Reading a minibinder interface on a homing endonuclease

The starting design is a 68-residue minibinder that lays a three-stranded sheet against a homing endonuclease from Kyanoviridae. Nothing here has been made or assayed, so every structure and every effect on binding is a computed prediction.

Target sequence: MSTTGRVSGKSNTFCIQYWKVGDAANPKVMRRINADGMVISAKKYDEVFFYNRMEHAIDDMRWFYDNGFDGKIKKCCKGRNGNFWLI

Starting binder: LSKKRKEIVMNVEVLPVPKKKAPKVIEKVRKILIKKGAIVIEFYLRPVKGKPNLEYLFIYSEYEVEEQ

Here is the predicted structure of the unmutated complex.
């Protein structure tokens, strides 16, 4: 699904790009956080965890910062062959 | 071609701030973002684990720009 560019926290979808602090050359996109605290990255668009509300993305970004990660909240575009890129 | 397309660009920044300074930092940032042309500005404060005198200040902004 493509986004229309509105970012009021309604129909727009957000995702989290993250990396270990000090390892910004290797960013990943969040798929899920396991109960043991391991973060599993998305390799394809269908695996990306999308947030419907900015508040929920912010709560998870707080978790990332508290757990030795850095990151950004971004939008995600679907590419060919199930790939994706961030904007 | 009657109207050019407008695009909403969002930005989210985060910085740790002392709790006591958060209101002043928020107002300073608000003024800066208004001058930059932000049409939406929101702030979120969230606790920093293990540091009771610090908070994460999340700074959300939107800008209306012409699509290239």

The binder's first strand places Met10, Val12 and Val14 against a target surface that includes Phe14, Met54, Tyr65 and the strand from Ile73 to Lys75. Its second strand (Tyr44, Arg46, Pro47), the following loop (Lys49) and its third strand (Tyr56, Phe58, Tyr60) cover the target helix from Met54 to Asp66. Each step makes one or more swaps in the incumbent, the best design so far, and is compared with it.

Q: What does V48Y do in the loop after the binder's second strand?

A: Predicted affinity falls. Val48 only brushes the target's Asp66, and Tyr48 finds no lasting partner. The pose shifts and the binder's Lys49 loses its backbone hydrogen bond to Asp66, so the bulky ring may be displacing the loop.

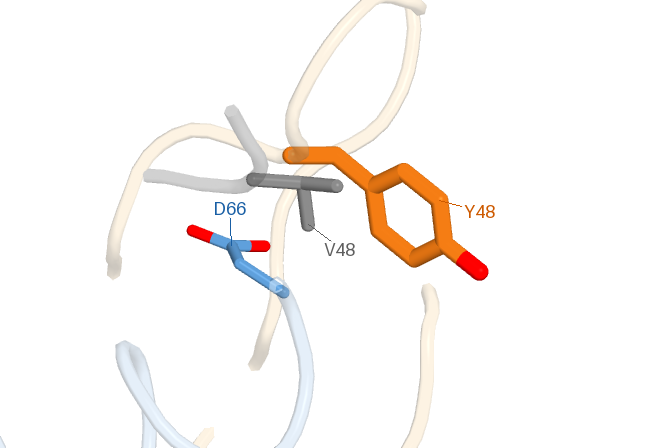
V48Y near the target's Asp66, with the old side chain gray, the new one orange and target residues blue. Dashes in these pictures mark polar contacts in a single prediction; a bond that most other predictions lack is treated as absent in the text.

Q: How does K20E, a charge reversal in the binder's helix, fare?

A: It is predicted to strengthen binding and joins the incumbent. Neither Lys20 nor Glu20 steadily touches the target, so contacts do not explain the gain.

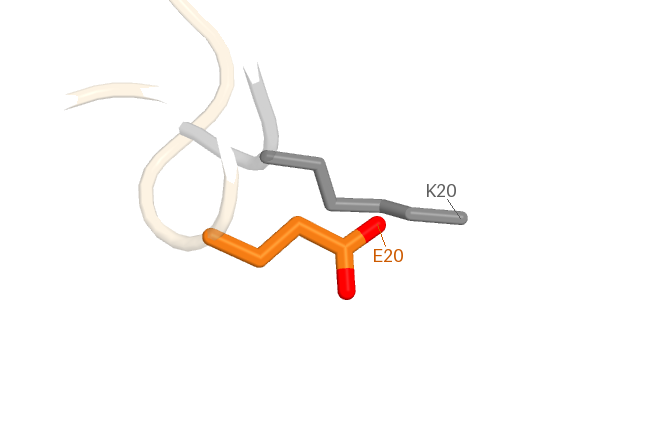
K20E, with no target residue close enough to draw.

Q: What follows from combining M10V, Y44H, V48R and K49R?

A: The design scores far below the incumbent and has no reliable pose. Met10 normally lies against the target's Phe14, Ile73, Lys74 and Lys75, and Tyr44 against Met54, Glu55 and Ile58. Smaller side chains may cover these patches poorly, but the loop changes too, so no one swap can be blamed.

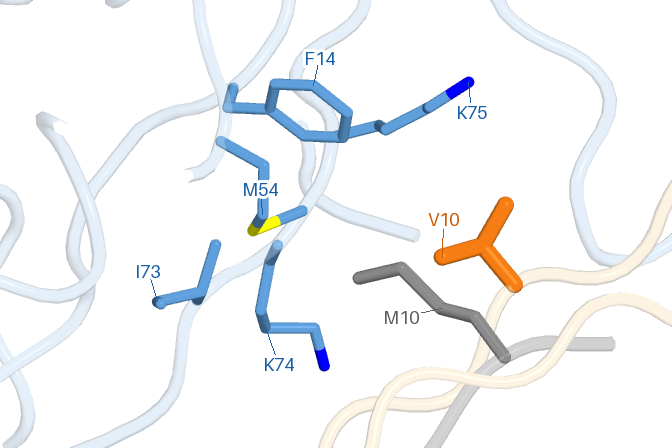
M10V beside the target's Phe14, Met54, Ile73, Lys74 and Lys75.

Q: And V12A, V14L, R46I and K49I together?

A: Predicted affinity falls sharply, and the binder's placement becomes uncertain. Isoleucine cannot reproduce Arg46's salt bridge to the target's Asp59, and alanine offers less than Val12 for packing against Met54 and Ile73. Either loss could contribute.

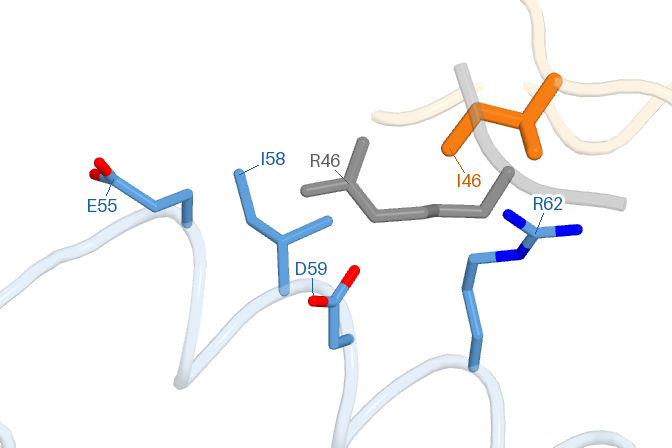
R46I beside the target's Glu55, Ile58, Asp59 and Arg62.

Q: What about P47Q, on the second strand?

A: Predicted affinity is essentially unchanged, and the incumbent stands. Gln47 gives up proline's packing on the target's Arg62 but keeps the backbone hydrogen bond to it. The main chain seems to matter more here than the ring.

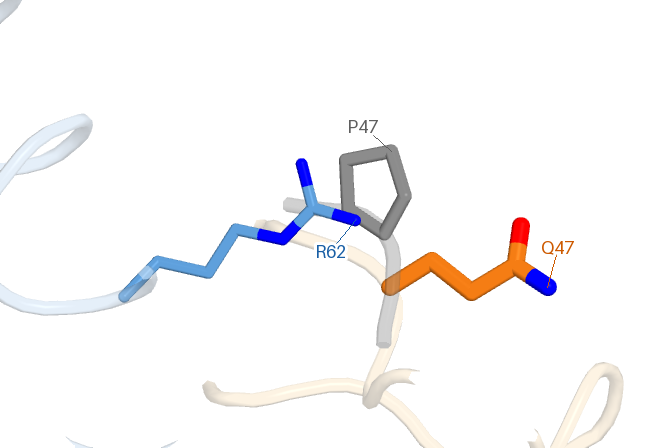
P47Q next to the target's Arg62.

Q: How does the binder take V14W, R46D, V48K and Y60L?

A: The set is predicted to destabilize the complex greatly, and no dependable pose emerges. Asp46 replaces the positive partner of the target's Asp59 with a like charge, which could repel it. Tryptophan also adds bulk where Val14 meets the target's Tyr65, though these effects cannot be separated.

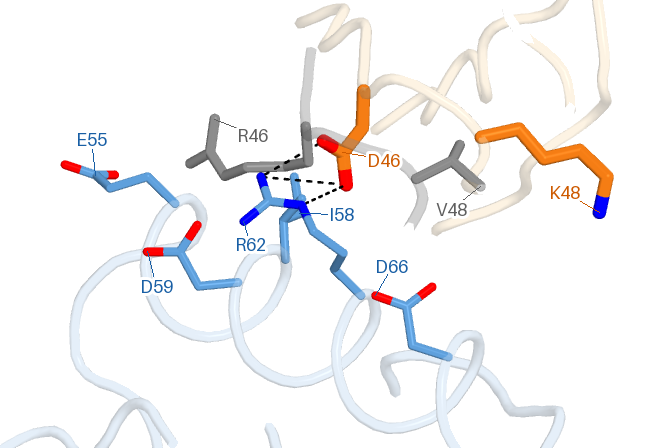
R46D and V48K with the target's Glu55, Ile58, Asp59, Arg62 and Asp66.

Q: Where do M10W, V14I, P47Y and K49H leave the design?

A: It scores far below the incumbent, with its docking unresolved. Flexible methionine can follow the surface around the target's Phe14 and Ile73, whereas a rigid tryptophan may not fit. The other swaps alter residues facing Tyr65, Arg62 and Asp66, so the cause stays open.

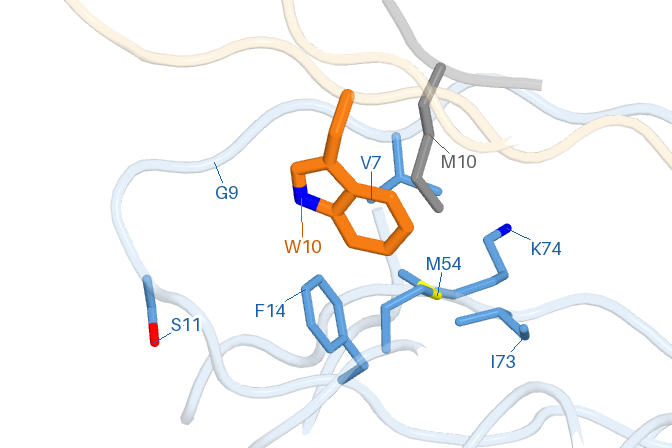
M10W among target residues including Phe14, Met54, Ile73 and Lys74.

Q: What happens with F58Y, on the third strand?

A: This lone swap is predicted to weaken binding severely, leaving no trustworthy pose. Phe58 nestles among the target's Ile58, Met61, Arg62 and Tyr65. Tyrosine adds only a hydroxyl, which suggests that this largely nonpolar pocket lacks either room or a hydrogen-bond partner for it.

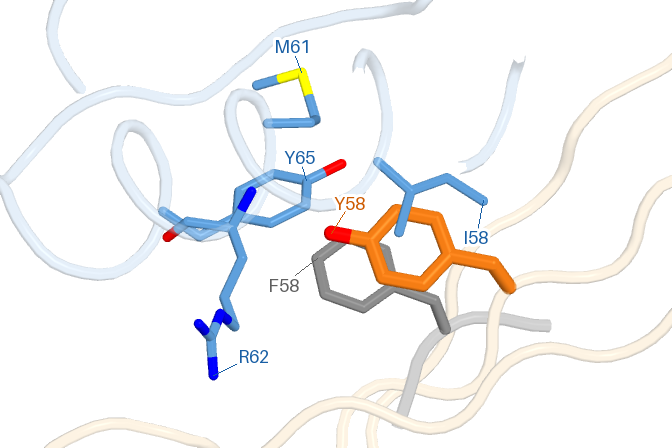
F58Y amid the target's Ile58, Met61, Arg62 and Tyr65.

Q: What comes of pairing Y44Q with Y60L?

A: Predicted affinity falls steeply. Gln44 still touches the target's Ile58 but loses Tyr44's packing on Met54 and Glu55. Leu60 keeps the contact with Met54 and adds Ile58, and the binder's Met10 now reaches Met54 too. These additions apparently cannot replace the broad faces of the aromatic rings.

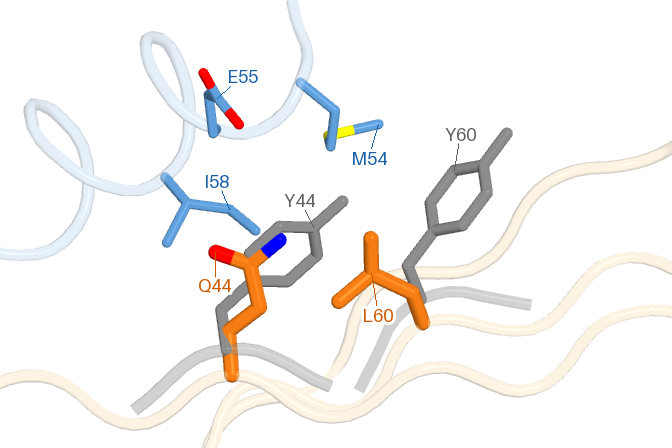
Y44Q and Y60L against the target's Met54, Glu55 and Ile58.

Q: How do V14L and F58L work as a pair?

A: They are predicted to destabilize the complex greatly, and the pose cannot be pinned down. Both old residues pack on the target's Tyr65. Leucine keeps position 58 nonpolar but may not fill the pocket as a flat ring does, although Leu14 could share the blame.

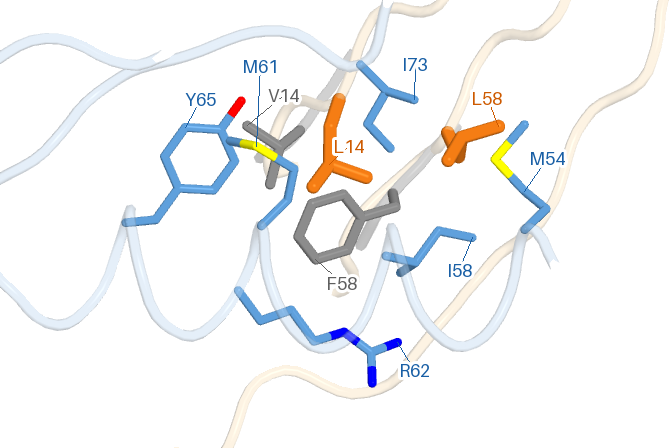
F58L and V14L near target residues including Ile58, Met61, Arg62 and Tyr65.

Q: What is the effect of R5K, V14T, K28A and V29L?

A: The design scores about level with the incumbent and is not kept. Thr14, shaped like valine, still packs on the target's Tyr65 and adds a hydrogen bond to it, while the other swaps make no steady contact. The binder's Glu13 gains a salt bridge to Lys72, but its Tyr56 stops packing on Asp66, so gains and losses may cancel.

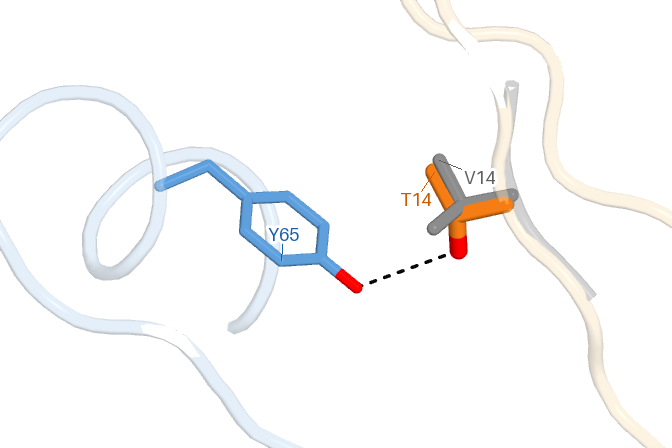
V14T by the target's Tyr65, with the old binder laid onto the new pose.

Q: And V14T with V40K?

A: Predicted affinity rises, and both swaps are carried forward. Thr14 again packs on and hydrogen bonds to the target's Tyr65, while position 40, on the second strand, has no steady contact before or after. The hydrogen bond is a plausible cause, but V14T brought no net gain in the previous combination, so the credit stays with the pair.

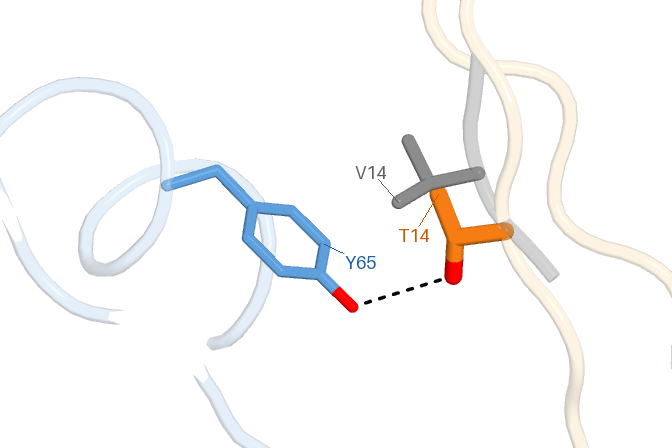
V14T next to the target's Tyr65.

Q: What does V25I do in the binder's helix?

A: Predicted affinity holds about steady, and Val25 stays. The pose shifts, but neither side chain settles against the target.

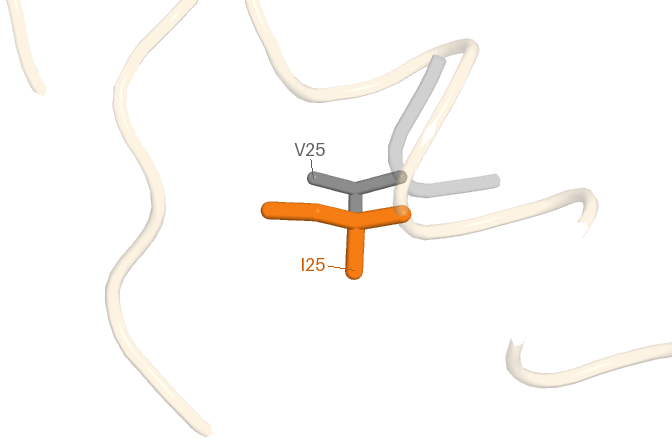
V25I, with no target residue near enough to show.

Q: How do R5K, E7Y, P16I and L33V fare together?

A: They are predicted to stabilize the complex, and all enter the incumbent. The pose shifts, and Tyr7, on the first strand, packs on the target's Arg6, where Glu7 had no steady contact. Aromatic rings often lie well against arginine, though the other swaps could help indirectly without touching the target.

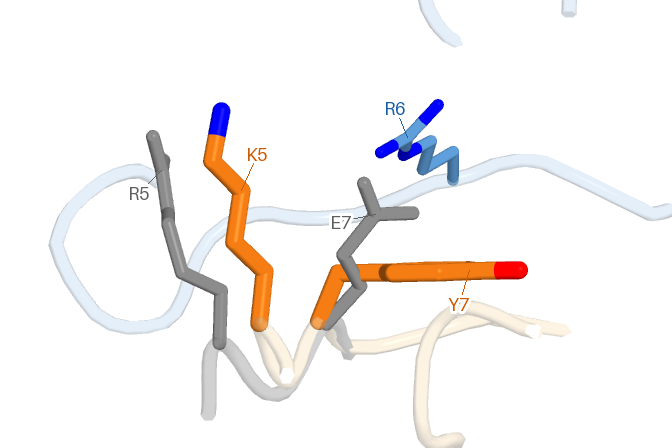
E7Y and R5K near the target's Arg6, with the old binder laid onto the new pose.

Q: What about Y44F, P47V, Y56F and F58S?

A: Predicted affinity falls a long way, and no convincing pose remains. Serine would leave the pocket around Phe58 largely empty, and Phe56 lacks the hydroxyl with which Tyr56 can hydrogen bond to the target's Asp66. Both are plausible costs, but neither is isolated.

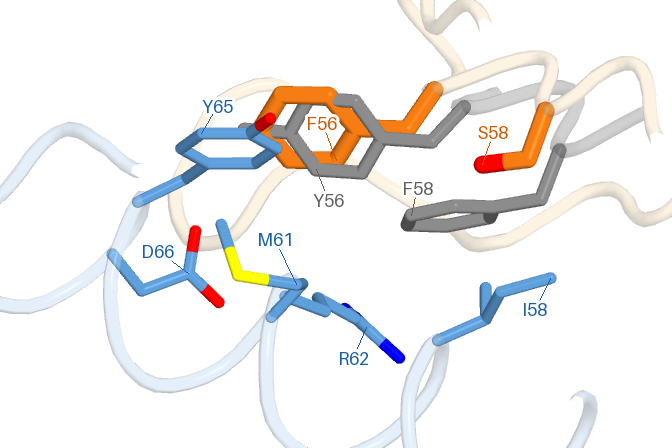
Y56F and F58S facing the target's Ile58, Met61, Arg62, Tyr65 and Asp66.

Q: What results from K49L and F58H?

A: The pair is predicted to weaken binding drastically, with no well-defined pose. Histidine brings a smaller, polar ring to the pocket by the target's Ile58 and Met61, a likely mismatch. Leu49 also removes a positive charge beside Asp66.

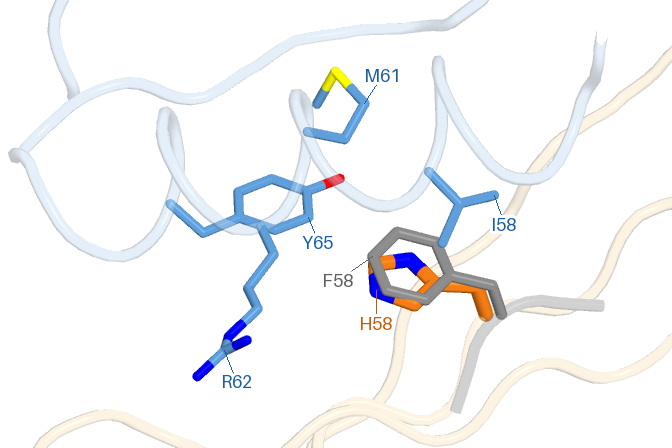
F58H among the target's Ile58, Met61, Arg62 and Tyr65.

Q: How does the first strand respond to V9Y, M10T, V12T and T14D?

A: The design scores far below the incumbent, and its pose shifts. Thr10 keeps the target's Phe14 and Lys75 but loses Ile73 and Lys74. Thr12 trades packing on Met54 and Ile73 for hydrogen bonds to Lys72 and the Ile73 backbone. Asp14 preserves the contacts with Tyr65, while Tyr9 loses valine's light touch on Arg6. The binder's Tyr7 also leaves Arg6, and its Phe58 leaves Arg62. The new polar bonds seem not to repay the lost packing.

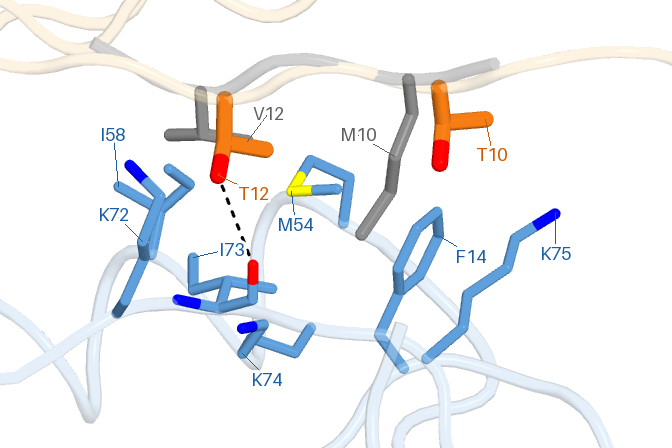
M10T and V12T with target residues including Phe14, Met54, Lys72 and Ile73.

The best design overall carries R5K, E7Y, V14T, P16I, K20E, L33V and V40K. It scores far above the start, and its interface is predicted with confidence.

Final binder: LSKKKKYIVMNVETLIVPKEKAPKVIEKVRKIVIKKGAIKIEFYLRPVKGKPNLEYLFIYSEYEVEEQ

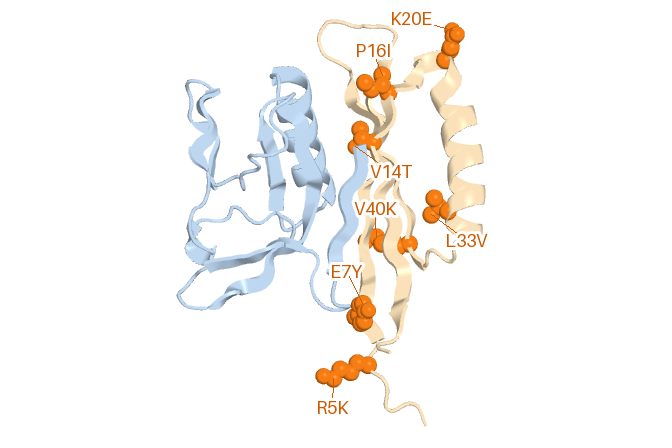
The final complex, with the target pale blue, the binder pale orange and side chains changed from the start as orange spheres.

For this target, the predictions favor a sheet that covers the helix closely. The clearest preference is for the binder's Phe58 in the pocket formed by the target's Ile58, Met61, Arg62 and Tyr65, where even tyrosine fares badly. Evidence from combined swaps supports keeping nonpolar Met10 and Val12 against the target's Ile73, and aromatic Tyr44 and Tyr60 over its Met54.

Around this core, the favored design pairs the binder's Arg46 with the target's Asp59, and hydrogen bonds Tyr56 and the Lys49 backbone to Asp66. Position 47 can be proline or glutamine, both keeping the backbone bond to Arg62. A small hydroxyl-bearing side chain at 14, facing Tyr65, and a ring at 7, facing Arg6, look useful, though neither was tried alone. The predictions argue against a bulky ring at 48, a negative charge facing Asp59, and smaller or more polar side chains in the packed core.